A histidine stands out among the isoleucines, leucines and acidic side chains of a mostly helical site on MJ0123, an uncharacterized protein from Methanocaldococcus jannaschii. That site is our target, and the binder is a 120-residue nanobody.

Target sequence: MKINENKKDIKDIVNEILISLNINESINIEIKPMKQKIASFSFKTKTLRLNKYVVENFDEELLHYIILHELIHFKIKSINHGIKFENELRNYFSKNECDEIELKIIQKLI

Starting nanobody: EVQLVESGGGLVQPGGSLTLSCAASGSISSLRYLAWYRQAPGKKRELVAEILNGGRINYMDSVKGRFTISRDNAKNSVYLQMNSLRAEDTAVYYCAAVESEFLASFYTHWGQGTLVTVSS

Computed backbone of the complex, before any changes:
Amino acid sequence: MKINENKKDIKDIVNEILISLNINESINIEIKPMKQKIASFSFKTKTLRLNKYVVENFDEELLHYIILHELIHFKIKSINHGIKFENELRNYFSKNECDEIELKIIQKLI
Amino acid sequence: EVQLVESGGGLVQPGGSLTLSCAASGSISSLRYLAWYRQAPGKKRELVAEILNGGRINYMDSVKGRFTISRDNAKNSVYLQMNSLRAEDTAVYYCAAVESEFLASFYTHWGQGTLVTVSS
């Protein structure tokens, strides 16, 4: 168990986002080592998978963005990044804000 | 899979110039991040210059005004023009890129490096 008392539990972050997106369906959360991905969502099993290293080492801002991104796909029932995805994302972040957060993610991975 | 190969390193006198090239085996137009890093003996690898998504460019402070990073998507190549070289620029220079698939997957690519020696 981590000793950092100020860091939110990952389940709390996920639940806050589900509420914000008006998702009433239950989902499974898995945290596991992943070599090629930082996150994924399975529509078949309704499972959000999060990279263990990412959960343990990224701050809450980056985790919120990653989880939001995946759960928007679940909400709209599509993997496409078209207008429907963009409309949902823009309720939370401007394009510039997305670009800045994504740069921070890249910098922590490289 | 993208492979990166650096070239253009060598021995140069202080005040001289070199152009480093990084050839990619695939298209670089879709890559979100392109950069040059360097590593001097006994030191940690450090960022030299980067091209961000959207085309913004950043340099480390010590190379600003002396180095220029650029890309040529038609040639699938990244360049580092190095002018006014100094002894402290001696290092192995690495090309790096990040490929992103639906934000959920990030694939980092590194070249094998090219040695730059600035003799004092």

Every structure and outcome here is a prediction from modeled complexes, not a measurement. Numbering runs sequentially along each chain, without an antibody scheme.

Initially, the binder's R32 in CDR1 and R56 in CDR2 form salt bridges with target E102 and E100, respectively. CDR3 spans the target's helices and its Q36 to I38 loop. Each variant is built on the best design so far, called the parent.

## Variant 1: S30E+L31F+S105N+F106I

Problem: Is S30E+L31F+S105N+F106I predicted to improve on the starting design?

Solution: No, they are roughly equal, so the parent stays. In CDR3, isoleucine at 106 loses the ring's contacts with target I105 and I106 but gains a backbone hydrogen bond to Q36, while binder N105 settles against target K37. These changes may offset each other. Neither CDR1 position makes steady contact.

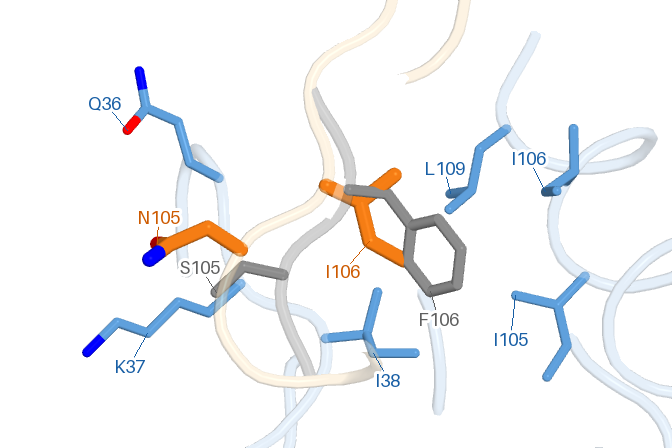
F106I and S105N near target Q36, K37, I38 and L109, with old side chains gray, new ones orange and target residues blue. Each close-up shows one of several predicted models, with close polar atoms joined by dashes; the text goes by what most predictions agree on, which may be fewer bonds.

## Variant 2: E101I+A104P

Problem: Would E101I+A104P bind better or worse than the parent?

Solution: Far better, by prediction, and it becomes the parent. Binder E101 has no steady partner, whereas isoleucine nestles against target I38 and I105, plausibly burying nonpolar surface. Proline, which lacks a backbone NH, gives up A104's hydrogen bonds to target I38 and A39. The pose shifts, and neither CDR3 substitution can claim sole credit.

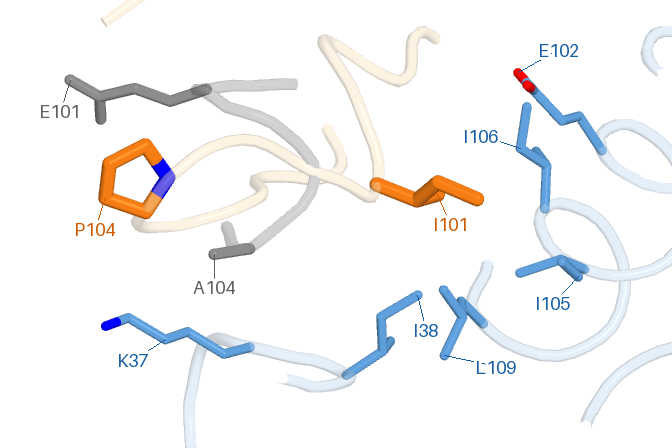
E101I and A104P near target K37, I38 and I105, with the old binder laid onto the new pose.

## Variant 3: V98L+F106L

Problem: Is predicted binding impaired by V98L+F106L?

Solution: Yes, severely, and the pair is dropped. In the parent's CDR3, V98 rests on target I106, and F106 on target Q36 and L109. The variant cannot be placed reliably, so there are no new contacts to explain the loss.

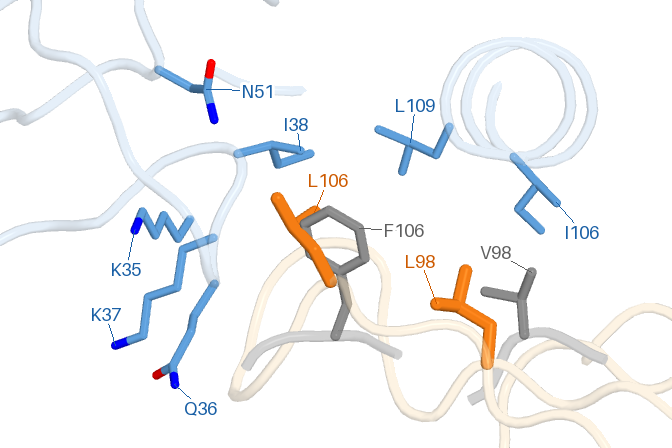
V98L and F106L near target Q36, I106 and L109.

## Variant 4: L31F+E99R

Problem: Is L31F+E99R a predicted improvement?

Solution: Yes, a slight one, and both substitutions carry forward. Neither position, in CDR1 and CDR3 respectively, steadily touches the target before or after. Binder I101 trades target I38 for I106, but the contacts do not clearly explain the gain.

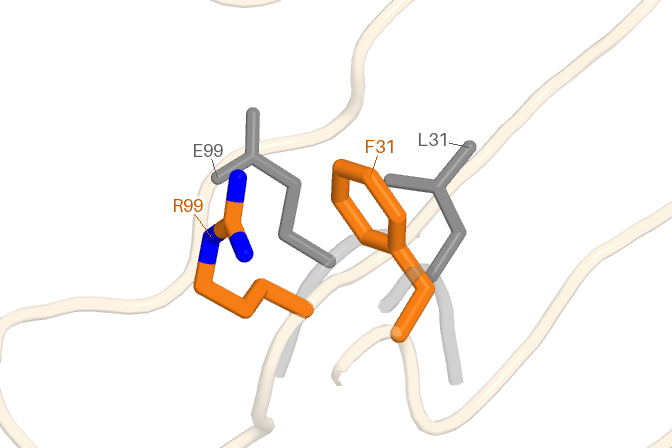
L31F and E99R, with no target residue close enough to draw.

## Variant 5: F106L+T108I

Problem: Should we expect better or worse binding from F106L+T108I?

Solution: Far worse in the model, so the parent stands. Leucine keeps the backbone bond to target Q36 and contact with L109, but loses I106 and I110. Binder I108 adds contact with target L109, while R32 loses its salt bridge to target D99. Either set of losses could contribute.

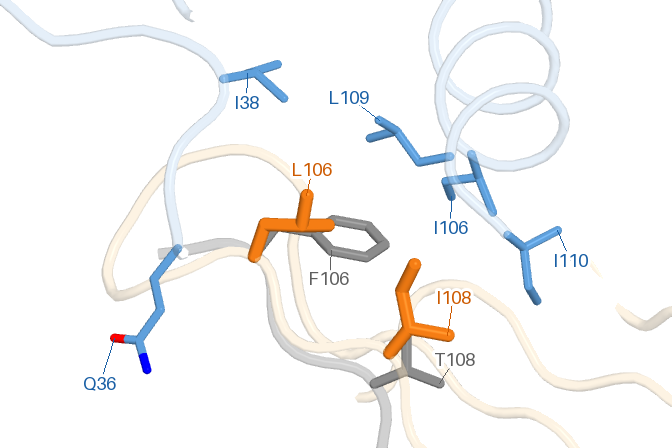
F106L and T108I near target Q36, I106, L109 and I110.

## Variant 6: L52N+G54E+I101N+F102A

Problem: Does L52N+G54E+I101N+F102A impair modeled binding?

Solution: Yes, greatly, and it is discarded. In the parent, L52 lies against target D99 and L103, I101 against target E102, I105 and I106, and F102 against target I38, Y65, I66 and H69. Shrinking these side chains or making them polar probably removes hydrophobic packing, and G54E adds an acid near an acidic surface. No trustworthy pose emerges to check this.

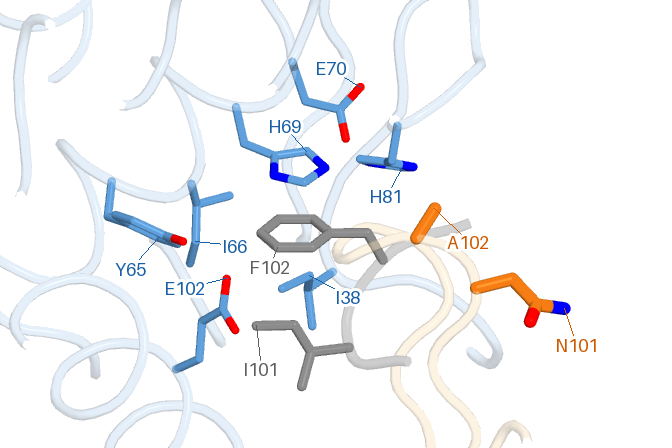
F102A and I101N near target I38, Y65, I66 and H69.

## Variant 7: S30E+I101E+P104A+S105N

Problem: Is S30E+I101E+P104A+S105N predicted to beat the parent?

Solution: No, it is a large step backward, and nothing is kept. Glutamate at 101 abandons target E102, I105 and I106, and binder R32 loses its salt bridges. Binder A104 only grazes the target loop, N105 moves from target Q36 to K37, and E30 stays unengaged. Undoing variant 2 is the likely cause.

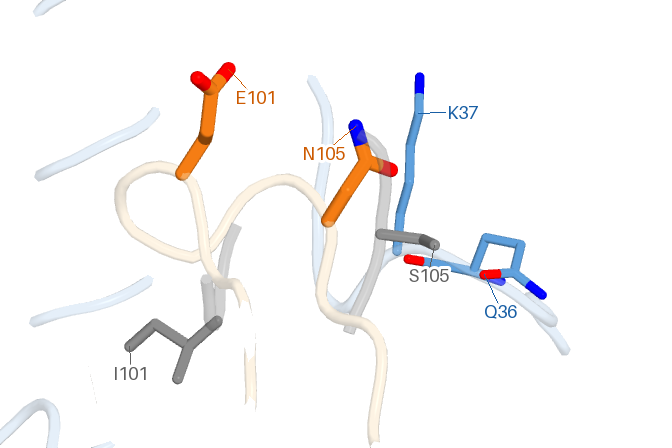
I101E and S105N with target Q36 and K37, the old binder laid onto the new pose.

## Variant 8: V98L+F106L

Problem: With F31 and R99 now present, would V98L+F106L bind better or worse?

Solution: The prediction is again far worse, leaving the parent unchanged. Here V98 only brushes target I110, while F106 covers target I106, L109 and I110. Losing the ring may matter in this background, but the variant's pose is too uncertain to say.

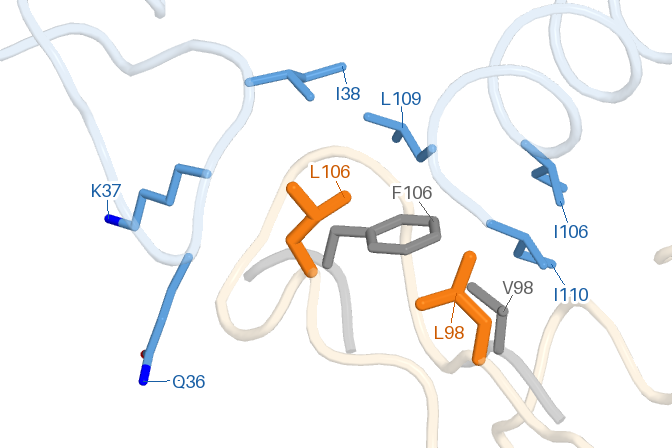
V98L and F106L near target Q36, I106, L109 and I110.

## Variant 9: R32Y+F106L

Problem: Is computed binding weakened by R32Y+F106L?

Solution: Yes, sharply, so the pair is set aside. In CDR1, tyrosine replaces the salt bridges to target D99 and E102 with a hydrogen bond to D99 and packing against D99, E102 and I106. Binder L106 merely skims target Q36, without the former backbone bond or hydrophobic contacts, which may be the costlier change.

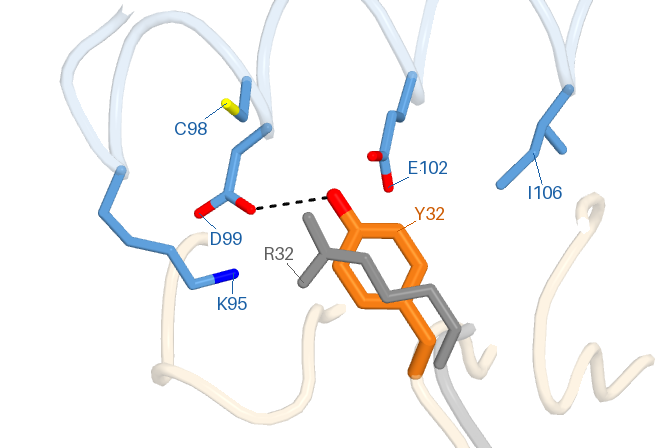
R32Y near target D99, E102 and I106.

## Variant 10: R32Y+L103S+F106L+T108I

Problem: Is R32Y+L103S+F106L+T108I expected to improve on the parent?

Solution: Yes, slightly, making it the new parent. Y32 again hydrogen bonds to target D99, but binder L106 now holds the backbone bond to target Q36 and contact with L109. Binder I108 rests on target I110, as threonine did.

The previously untried L103S replaces an unengaged CDR3 leucine with a serine grazing target Q36 and K37. It may help the loop accommodate the other substitutions, though no variant isolates it.

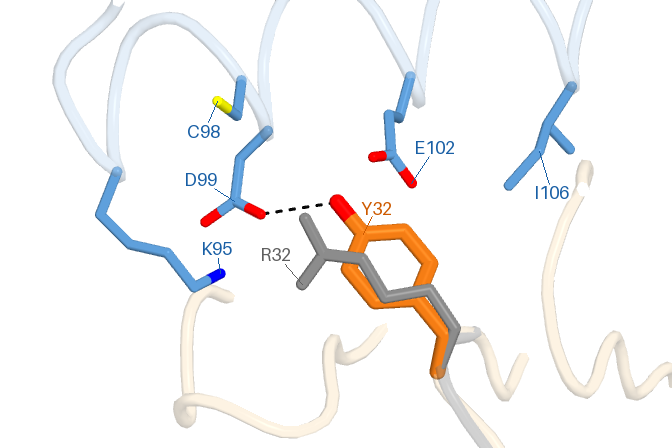
R32Y beside target K95, D99, E102 and I106.

## Variant 11: F102Y+L106G

Problem: Would the F102Y+L106G variant bind the target better or worse than the parent?

Solution: Far worse, as modeled, and neither substitution is retained. Tyrosine hydrogen bonds to target H69 but loses Y65 and I66, suggesting that its hydroxyl suits this patch poorly. Glycine lets go of target Q36 and L109 and may loosen CDR3.

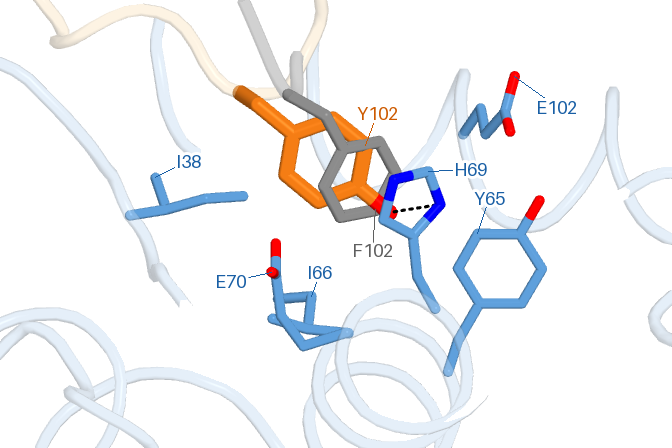
F102Y near target I38, Y65, I66 and H69.

## Variant 12: I101L+I108A

Problem: Does predicted binding suffer with I101L+I108A?

Solution: Yes, heavily, so both isoleucines stay. Leucine at 101 keeps target E102, I105 and I106 but misses I38. Alanine still meets target I110, with less surface to offer, and binder S105 loses its hydrogen bond to target Q36. Shape and size seem to matter even among nonpolar residues.

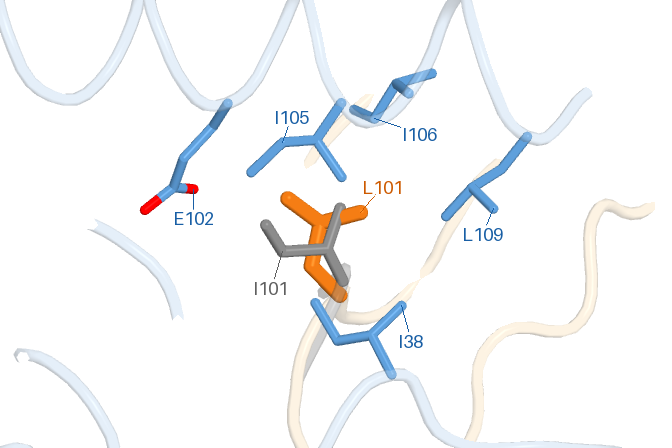
I101L near target I38, E102, I105 and I106.

## Variant 13: G54S+V98L

Problem: Is G54S+V98L predicted to outdo the parent?

Solution: Yes, it is an improvement, and both carry forward. Neither position makes steady contact in the parent. Now S54 in CDR2 hydrogen bonds to target D99, and L98 in CDR3 reaches target I106. Either could help. Leucines at 98 and 106 fare badly together in variants 3 and 8, so their surroundings appear to matter.

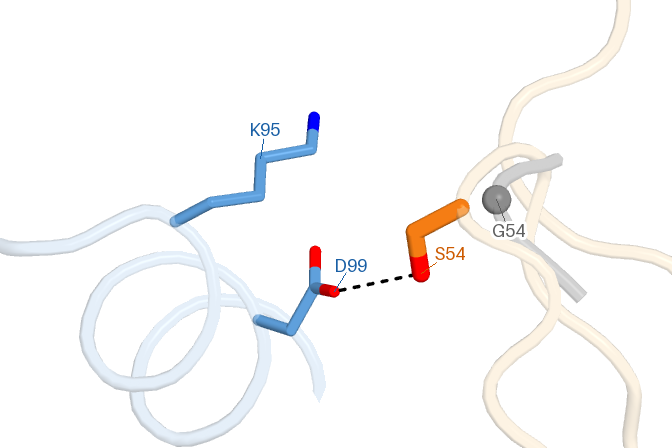
G54S near target K95 and D99.

## Variant 14: I101Y+F102S

Problem: Would I101Y+F102S bind more or less strongly than the parent?

Solution: Far less strongly, by prediction, and it is rejected. The pose shifts as Y101 leaves target E102, I105 and I106 for much of F102's former patch: target I38, Y65 and H69. Binder S102 makes only glancing contact. Apparently one ring cannot replace both hydrophobic side chains.

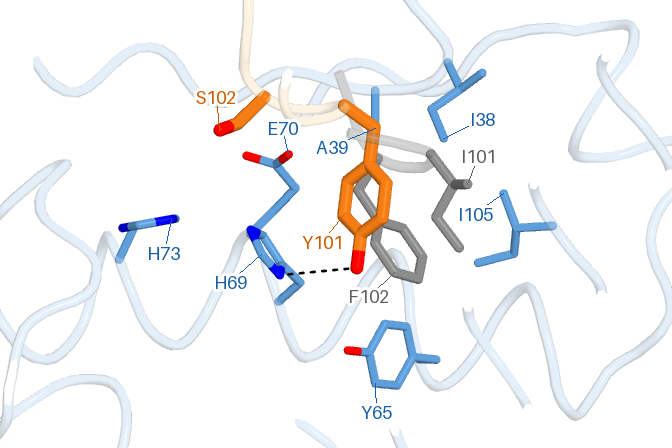
I101Y and F102S near target I38, Y65 and H69, with the old binder laid onto the new pose.

## Variant 15: R56T+S103A

Problem: Is modeled binding impaired by R56T+S103A?

Solution: No, it is preserved, though the parent stays. Threonine loses arginine's salt bridge to target E100 and its hydrogen bond to the N96 backbone, suggesting these CDR2 contacts are dispensable here. Binder position 103 brushes target Q36 and K37 either way.

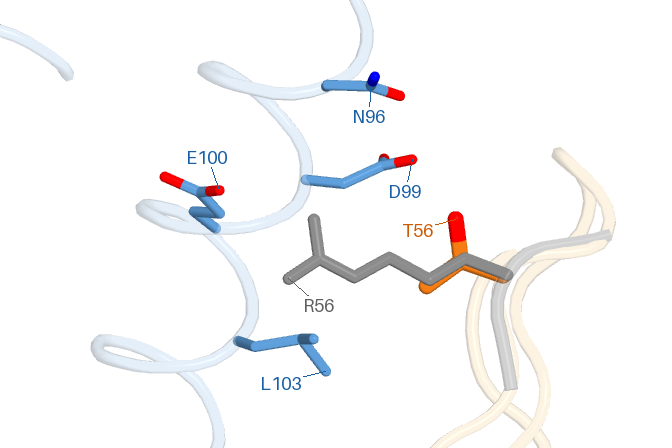
R56T near target N96, D99 and E100.

## Variant 16: F102H+L106Y

Problem: Does F102H+L106Y offer a predicted improvement?

Solution: No, it is a small step backward and is not adopted. The more polar histidine keeps target H69 and hydrogen bonds to E102, but loses I38, Y65 and I66. Binder Y106 retains the backbone bond and spreads over target Q36, K37, I38 and L109, perhaps partly compensating.

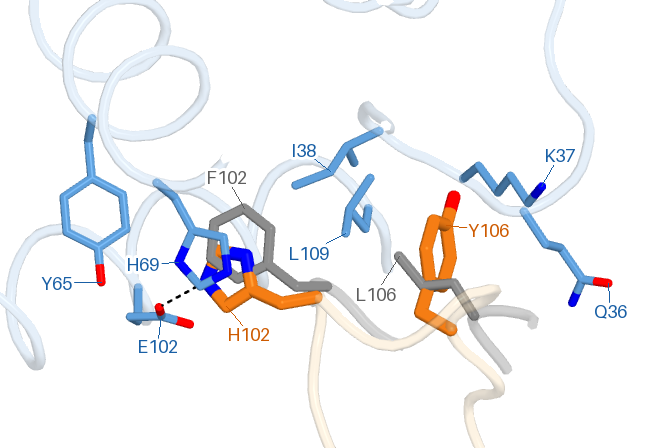
F102H and L106Y near target Q36, I38, H69, E102 and L109.

## What this target wants

The best design is variant 13, with a confidently modeled interface and far better predicted binding than the start. It carries L31F+R32Y+G54S+V98L+E99R+E101I+L103S+A104P+F106L+T108I.

Final nanobody: EVQLVESGGGLVQPGGSLTLSCAASGSISSFYYLAWYRQAPGKKRELVAEILNSGRINYMDSVKGRFTISRDNAKNSVYLQMNSLRAEDTAVYYCAALRSIFSPSLYIHWGQGTLVTVSS

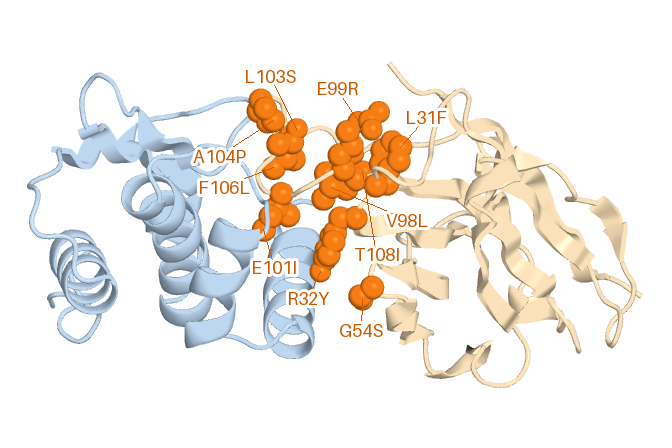
The final complex, with the target pale blue, the binder pale orange and side chains that differ from the start as orange spheres.

The predictions favor a hydrophobic CDR3 center: isoleucine at 101 against target I38, I105 and I106, and phenylalanine at 102 against target I38, Y65, I66 and H69. Binder position 106 favors a substantial side chain on target L109 and a backbone bond to Q36, with leucine working only in some backgrounds.

Around this center, binder Y33, L52, L98, I108 and W110 cover the target's nonpolar stripe of L103, I106 and I110. Binder Y32 and S54 offer hydrogen bonds to target D99, while R56's salt bridge appears optional.

The predictions disfavor variants with charged, polar or differently shaped residues at 101, small or more polar ones at 102, or glycine at 106. Because these substitutions all come in combinations, each preference is best rechecked in a new parent.